Reshaping a nanobody against a rhodanese-like protein

An asparagine in a loop of the target sat at the heart of the starting interface, hydrogen bonded to the backbone of the nanobody's CDR3. The target was a rhodanese-like domain-containing protein from Niabella, possibly just one domain of it. Nothing here was made or tested; structures and outcomes alike were computed.

Target: MTALGIEAFSQFAEQGLTIIDIRSTELLKQGFIKGSISLGSPAIFGAQIGTLSGFSLSSGFSPVLLVGDAVQDFEPFLQQLPNGSNNWVKGYLEGGFNAWEKAGGAVDLIIDVEVDELIMDIPFDENLVIMDIRPAVNFGNGHLKDAVSLPLAQINDPLRISAIEENDNLYIVGENDDAAFLAATILKKQDIHNLRVVLGGWEVIQSEKKAQIVKEPGMLN

Starting nanobody: QVQLQESGGGLVQAGGSLRLSCAASGITLSDFNAAWYRQTPGKQRERIAIIYVDGDIDYVDSVKGRFTISRDDAKNTMYLQMNSLIPEDTAVYYCNLRAPILLPGTEFWGRGTQVTVSS

Backbone model:
């Protein structure tokens, strides 16, 4: 896999190649390359990299750029790629995210909140929108009261995106942090910036005694 | 090379049924959000049904209960079963595939097939 210096990496990004940040969500929370997409573990990388391209059978597909930390082990991520798909990755940023920062590259942030903070804010924020990015079946089996279902598979649908209002204070709920930060980076790339990731996701919400959890009527059996 | 090939349009009497097909080549259809659009004369193209990569399905209100979208992964083909047709369903019907996550989304269109419902 090709190591790219900051100049070559930046040139490919300017040509439109997607930057995939494979650092853990703990590192991503401290800052990430503006416009990059989070795939913060080998599991979510394997699950989403093929659907992210949509070009797996097209001669016109664009490979991706990777960014890790300075000592990133890429092998666990590369093992998630199908055989014969080594051309899906153009290369990685030599020196990782730290090299980007040292070069003065544009950095973005995602605000995160704890579950109990979300629950305390619900009655006092008329513009609070809980956006649940879990699969629709999981949403139907249980979700926070008044949450809006926008599954990750549907997050790039123009009709769904156009329904998000400018004043909506979005709270992103995923199955876990990996899924939630992926969804958040996709939304920020679409210029939706008024969002927060709910740390711990559905797993933590289920154990929170103050959480009001409801089921879809058609999903009760 | 990606191609979407539509079939099954034609002339039908009100109350009748048609099944539209959209066969895909050069791509795996189940990797995309797959939709049917229609365009009536003098109006904008309208999405009427979608099946997402996660299997979730949505319809516009005017076709709910009458139309059914489906796909056959083995044939790499999407369908629209159209029942209880009315003259207002007269339109050119298009199939559409859109990448689920990546921006700008990769999108493919069929050439369209005419459906005409006579009263």
């Amino acid at each position: 896999m090709t190591a790219l210096g900051i100049e070559a990496f930046s040139q490919f990004a300017e040509q439109g190649l997607t930057i995939i940040d494979i650092r853990s969500t703990e590192l991503l929370k401290q800052g990430f390359i503006k416009g990059s997409i989070s795939l913060g573990s080998p599991a979510i990388f394997g699950a989403q990299i093929g659907t992210l391209s949509g070009f797996s059978l097209s001669s016109g597909f664009s490979p991706v750029l990777l960014v890790g930390d300075a000592v990133q082990d890429f092998e666990p991520f590369l093992q998630q790629l199908p055989n014969g798909s080594n051309n899906w990755v153009k290369g990685y940023l030599e020196g990782g995210f730290n090299a980007w920062e040292k070069a003065g590259g544009a950095v973005d942030l995602i605000i995160d909140v704890e579950v109990d903070e979300l629950i305390m804010d619900i009655p006092f924020d008329e513009n609070l929108v809980i956006m649940d990015i879990r699969p629709a079946v999981n949403f139907g089996n249980g979700h926070l009261k008044d949450a809006v279902s926008l599954p990750l598979a549907q997050i790039n649908d123009p009709l769904r995106i156009s329904a998000i209002e400018e004043n909506d204070n979005l709270y992103i709920v995923g199955e876990n942090d990996d899924a939630a930060f992926l969804a958040a980076t996709i939304l920020k790339k679409q210029d939706i910036h008024n969002l927060r990731v709910v740390l711990g996701g559905w797993e933590v919400i289920q154990s929170e005694k103050k959480a009001q959890i409801v089921k879809e009527p058609g999903m009760l059996n | 090379q990606v191609q979407l090939q539509e079939s099954g349009g034609g002339l039908v009497q009100a109350g009748g049924s048609l099944r539209l097909s959209c066969a895909a080549s050069g791509i795996t259809l189940s990797d995309f959000n797959a939709a049917w659009y229609r365009q009536t004369p003098g109006k904008q193209r309208e999405r009427i049904a979608i099946i997402y990569v996660d299997g979730d399905i949505d319809y516009v209100d005017s076709v709910k209960g009458r139309f059914t979208i489906s796909r056959d992964d083995a044939k790499n083909t999407m369908y629209l079963q159209m029942n209880s047709l009315i003259p207002e369903d007269t339109a050119v019907y298009y199939c559409n595939l859109r990448a689920p996550i990546l921006l700008p989304g990769t999108e493919f269109w069929g050439r369209g097939t005419q459906v005409t419902v006579s009263s």

Numbering ran sequentially along each chain, without an antibody scheme. Replacements were always in the nanobody, and each variant was compared with its parent, the best design up to then.

(1) G26->L and F32->W changed CDR1 residues that had no steady hold on the target. This variant's interface was predicted to bind about as well, and the parent stayed. L26 only grazed target S58 and W32 found no lasting partner, so the added bulk apparently went unused.

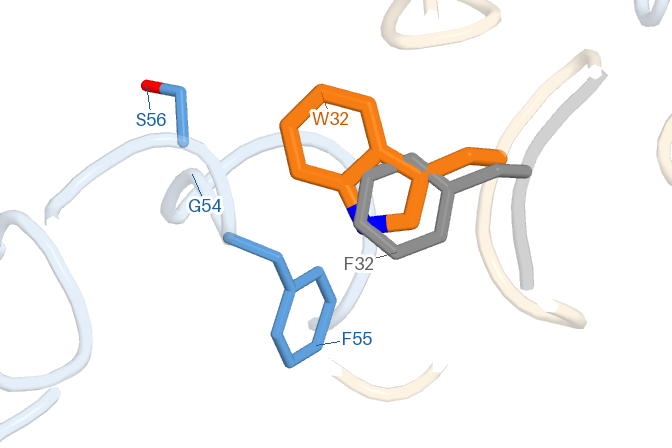
F32->W beside target G54, F55 and S56, with the old side chain gray, the new one orange and the target blue. Dashes in these pictures mark polar contacts in a single prediction; the description keeps to bonds found in a majority of the models.

(2) R98->S, P100->Y and I101->E altered CDR3, where R98 had touched target P158, P100 target T51, and I101 target L52, I186 and N156. Computed against the parent, the outcome was strongly negative for binding. No reliable pose emerged. Putting glutamate's charge among greasy side chains was one plausible cost.

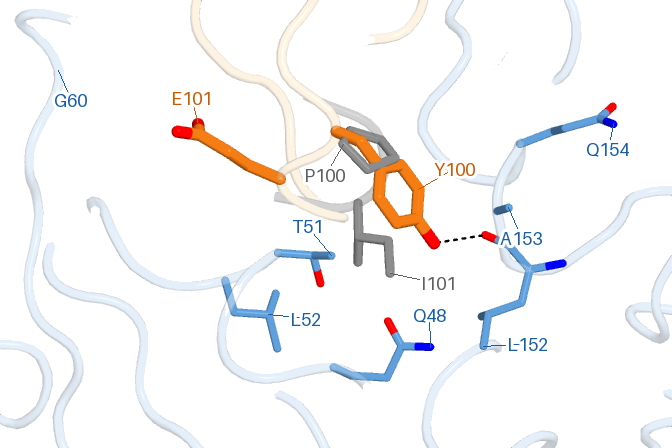
I101->E and P100->Y near target T51, L52 and L152.

(3) Y52->L removed a CDR2 tyrosine that lay against target Q154 and hydrogen bonded to D157; L103->T shortened a leucine touching target N156 and Q190. The complex was predicted to bind far less tightly, and its arrangement was uncertain. Leucine could not have kept the tyrosine's hydrogen bond, which may have mattered.

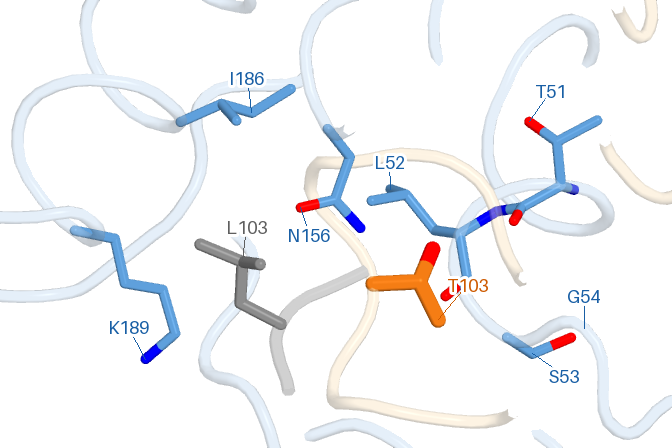
L103->T, laid onto the parent's pose, near target N156, I186 and K189.

(4) Next came D31->F, A99->H and I101->Y. D31 had brushed target S56, A99 had bonded through its backbone to target N156, and I101 had done likewise while touching target L52 and I186. The interface was predicted to bind better, and this variant became the parent. F31 covered target G50, T51, G54 and F55, while H99 bonded to the backbone of target T51 and touched F55. Y101 hydrogen bonded to target Q48 and reached L152 and I155. Burying more nonpolar surface probably helped, though no single replacement could be credited.

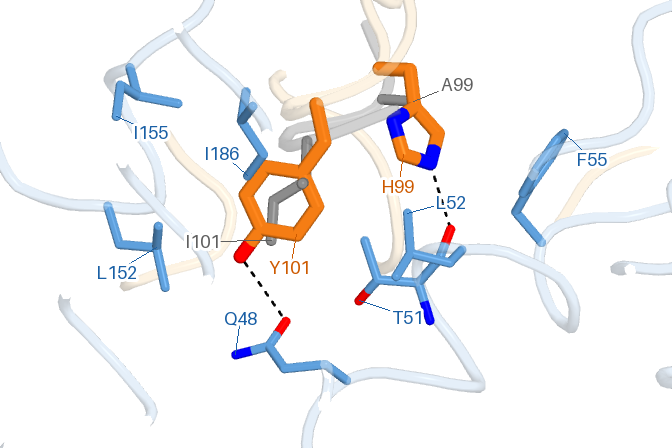
I101->Y and A99->H among target Q48, T51, F55 and I186.

(5) F31->D and F32->Y changed the rings lying on the target helix, F31 along G50, T51, G54 and F55, and F32 against F55. The computed outcome was sharply negative for binding, with no trustworthy pose. Both replacements brought polarity to a surface that seemed to prefer plain rings.

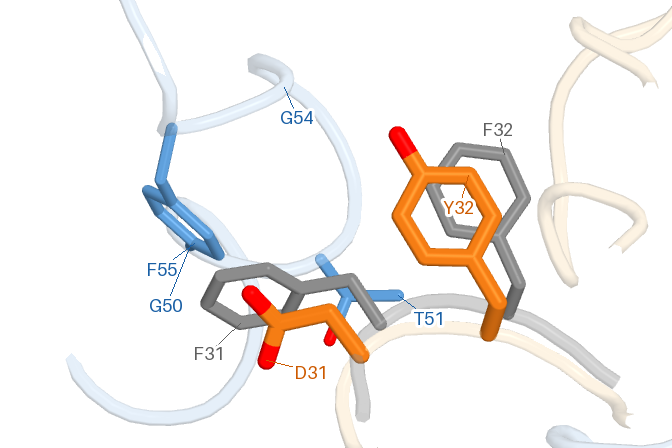
F31->D and F32->Y beside target G50, T51, G54 and F55.

(6) R98->F replaced an arginine resting on target P158, and T106->M a threonine with no stable contact. The modelled complex bound more tightly than the parent, and both replacements were carried forward. F98 spread over target N156, D157 and P158, and M106 reached target F55. Backbone bonding to target N156 moved from H99 and L102 to P100. A ring against proline and a flexible methionine against phenylalanine both plausibly improved packing.

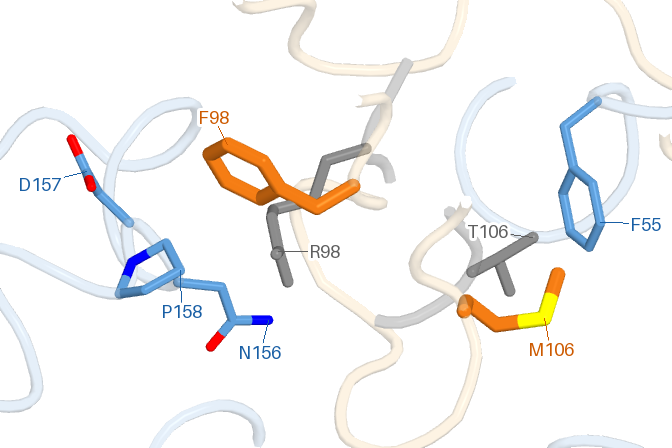
R98->F and T106->M with target F55, N156, D157 and P158.

(7) T28->Y changed a residue that touched target F55 and paired with its backbone; D54->N changed one that touched target A153 and hydrogen bonded to Q154. The interface was predicted to bind much the same, so the parent stayed. Y28 kept the backbone bond and added target S56 and L57, but binder N54 and D56 no longer bonded to target Q154. Gains and losses may have cancelled.

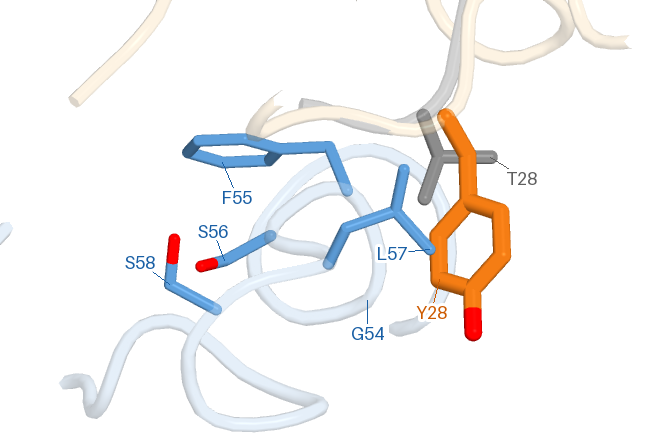
T28->Y alongside target F55, S56 and L57.

(8) Y52->P, D54->T and Y101->L replaced the hydrogen-bonding partners of target D157, Q154 and Q48, respectively. Against the parent, the computed outcome was heavily negative for binding. The nanobody had no convincing placement. Leucine preserved the greasy character at 101, so disruption of CDR2, especially by proline, was a reasonable suspect.

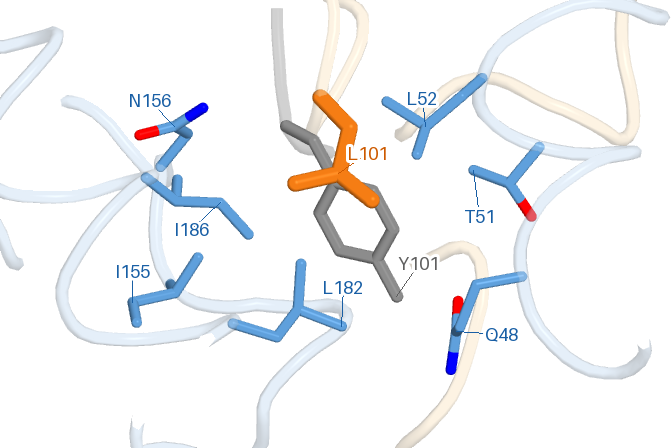
Y101->L, laid onto the parent's pose, among target Q48, L52, I155 and I186.

(9) F32->R took a ring off target F55, and Y101->N took another from target Q48, T51, L52, L152 and I186. The complex was expected to bind much less tightly, and no dependable pose was found. Charged or small polar groups were probably poor substitutes on these largely nonpolar surfaces.

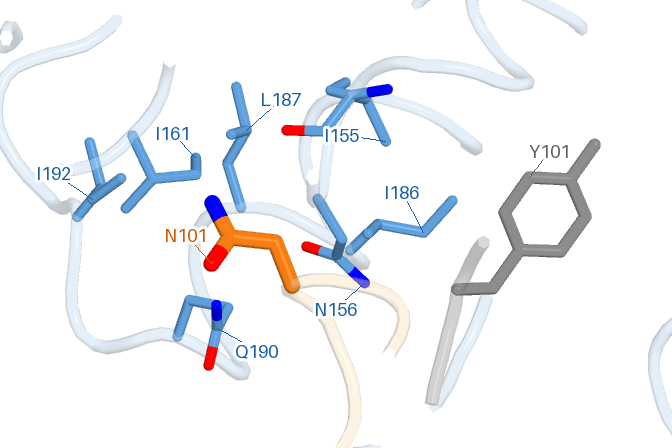
Y101->N, laid onto the parent's pose, near target I155, N156 and I186.

(10) F32->I, Y52->L and H99->V exchanged rings for branched aliphatic side chains. F32 had touched target F55, Y52 target Q154 and D157, and H99 target T51 and F55. The interface was predicted to bind far worse, with its geometry unresolved. Greasiness alone apparently could not replace the flat shapes and hydrogen bonds.

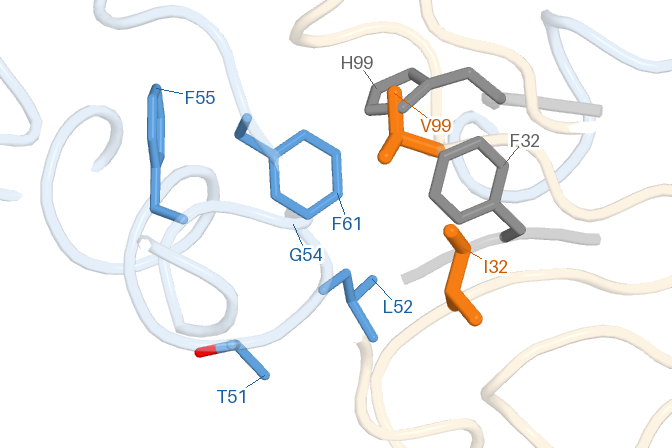
H99->V and F32->I near target T51, G54 and F55.

(11) P100->N and Y101->Q changed neighbours that both bonded through their backbones to target N156, with P100 also touching target A153 and Y101 filling the pocket by target L152 and I186. The computed outcome was strongly negative for binding, without a credible pose. Losing proline may have loosened the loop, and glutamine offered little nonpolar surface.

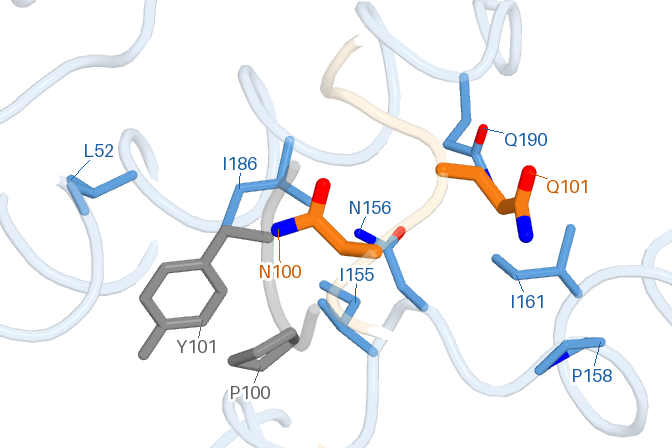
Y101->Q and P100->N, laid onto the parent's pose, near target L52, N156 and I186.

(12) T28->P, P100->N and Y101->N altered the backbone partner of target F55 and the same pair beside target N156. The complex was predicted to bind far less tightly and could not be placed with confidence. Besides the polar replacements in CDR3, proline at 28 lacked a backbone NH, which may have broken that pairing.

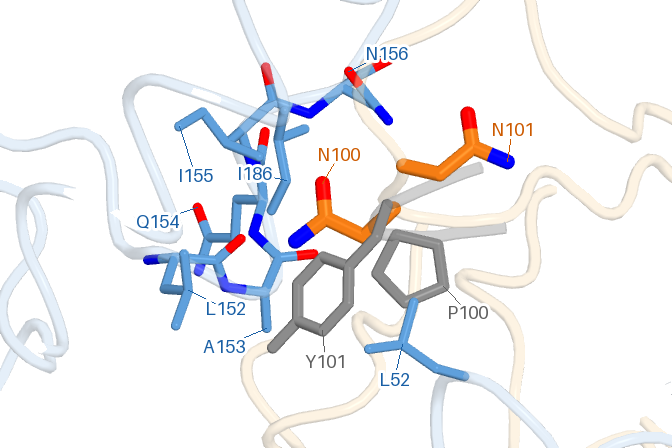
Y101->N and P100->N, laid onto the parent's pose, near target L152, N156 and I186.

(13) F31->W enlarged the ring on target G50, T51, G54 and F55. It came with Y101->R in the pocket by target I186, and L102->T at a leucine touching target T18, L52 and F55. The interface was predicted to bind much worse, and no pose was reliable. Burying arginine and shrinking the leucine were both likely costs.

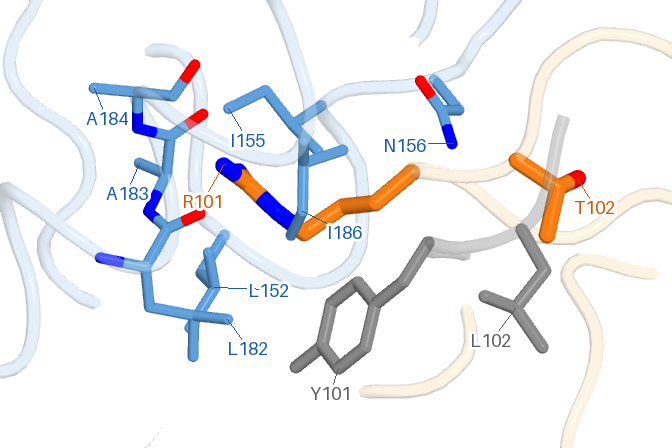
Y101->R and L102->T, laid onto the parent's pose, near target L152, I155 and I186.

(14) D56->Y, H99->G and Y101->I replaced side chains hydrogen bonded to target Q154, the T51 backbone and Q48, respectively. The computed outcome was positive for binding, making this the new parent. The pose shifted: I101 nestled against target L152, I155, N156 and I186, and binder T28 paired with the backbone of target G54 instead of F55. Y56 and G99 scarcely met the target. Glycine may have let CDR3 settle differently, but the three surrendered bonds were evidently dispensable together.

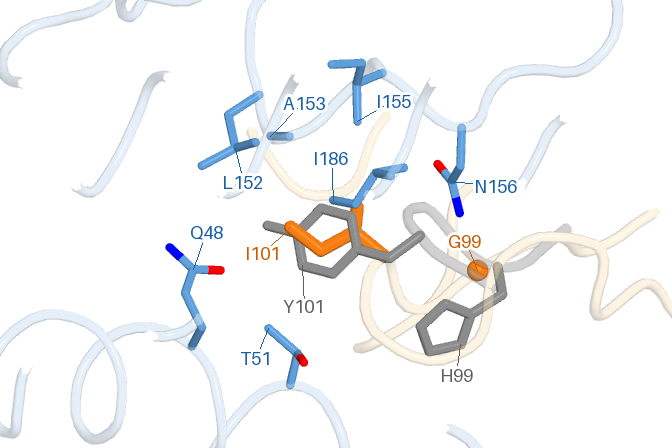
Y101->I and H99->G among target T51, L152, I155, N156 and I186.

(15) G99->R replaced a glycine that just brushed target N156, and L103->P a leucine surrounded by target L52, F55, F61 and P63. The modelled complex bound far less tightly than the parent. In a shifted pose, R99 bonded to target N156 and the L52 backbone, while P103 touched only target K189. The new bonds apparently could not repay leaving the hydrophobic cluster.

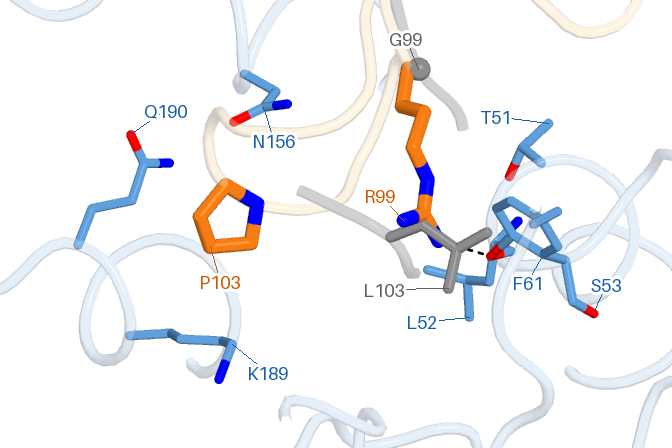
L103->P and G99->R near target L52, F61, N156 and K189, with the parent laid onto the new pose.

(16) F32->L and F98->V removed rings from target G54 and F55 and from target N156, D157 and P158, respectively. The interface was predicted to bind worse. L32 made no lasting contact and V98 lost target D157, suggesting that the smaller side chains lacked the reach.

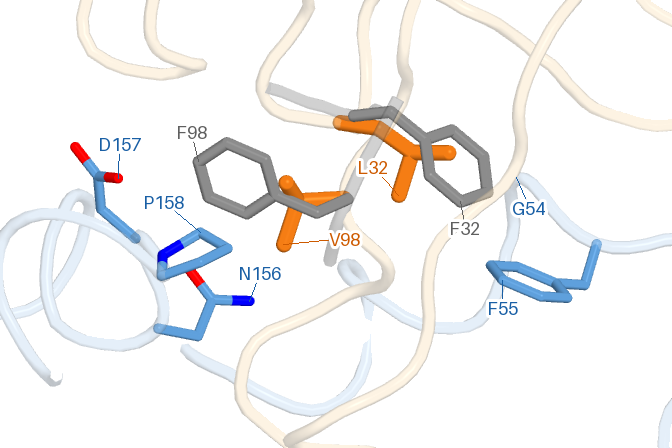
F98->V and F32->L with target G54, F55, N156, D157 and P158.

(17) F31->D changed the ring on target T51, S53 and G54, and D54->G removed a side chain touching target A153 and bonded to Q154. The computed outcome was sharply negative for binding. D31 hydrogen bonded to the backbone of target G54 but covered less of the helix, binder G54 lost contact, and binder I27 and T28 let go too. One new bond was probably poor compensation.

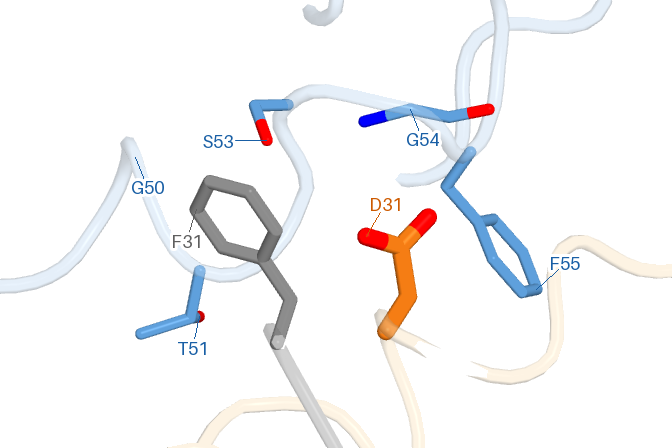
F31->D beside target T51, S53 and G54.

(18) Y52->I, F98->Y and L102->A changed the two rings against target D157 and a leucine tucked among target I20, L39, Q48 and I49. The complex was predicted to bind much less tightly, with no dependable pose. Alanine would probably have left a cavity, although losing the Y52 hydrogen bond could also have contributed.

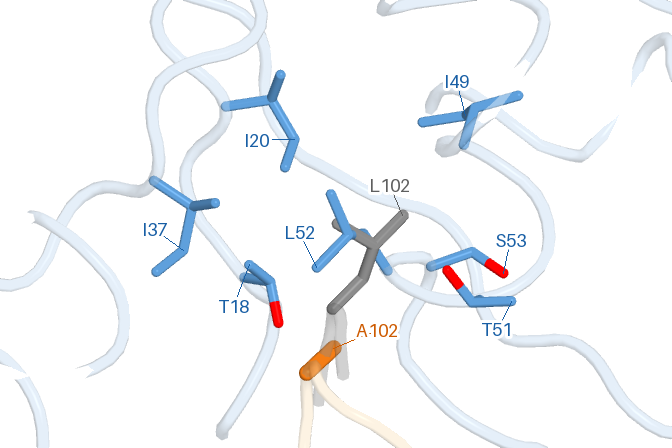
L102->A near target T18, I20, I37 and I49.

The best design was variant 14, which also inherited F31 from variant 4 and F98 and M106 from variant 6. It was predicted to bind far better than the start, with a confidently modelled interface.

Final nanobody: QVQLQESGGGLVQAGGSLRLSCAASGITLSFFNAAWYRQTPGKQRERIAIIYVDGYIDYVDSVKGRFTISRDDAKNTMYLQMNSLIPEDTAVYYCNLFGPILLPGMEFWGRGTQVTVSS

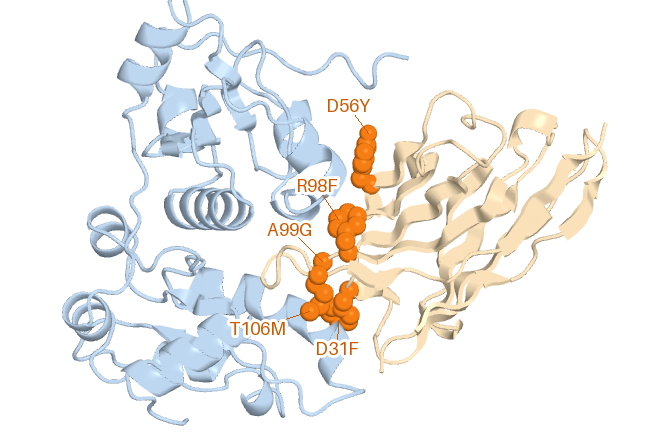
The final complex, with the target pale blue, the nanobody pale orange and side chains that differ from the start as orange spheres.

The predictions favored a nonpolar CDR3: I101 against target L152, I155 and I186, L102 against target I20, L39 and I49, and L103 against target L52, F55 and F61. They favored phenylalanines at binder 31 and 32 along the helix bearing target G54 and F55, methionine at 106 beside that F55, and phenylalanine at 98 over target P158. At the polar edge, binder R47 formed a salt bridge and Y52 a hydrogen bond with target D157, while binder D54 bonded to target Q154.

Variants fared poorly when they put charged or amide side chains at 101, returned aspartate to 31, shrank 102 or 103, or gave up Y52 or P100. Since replacements always came in groups, these remained inferences, but the models consistently preferred well-fitted nonpolar side chains bordered by a few polar anchors.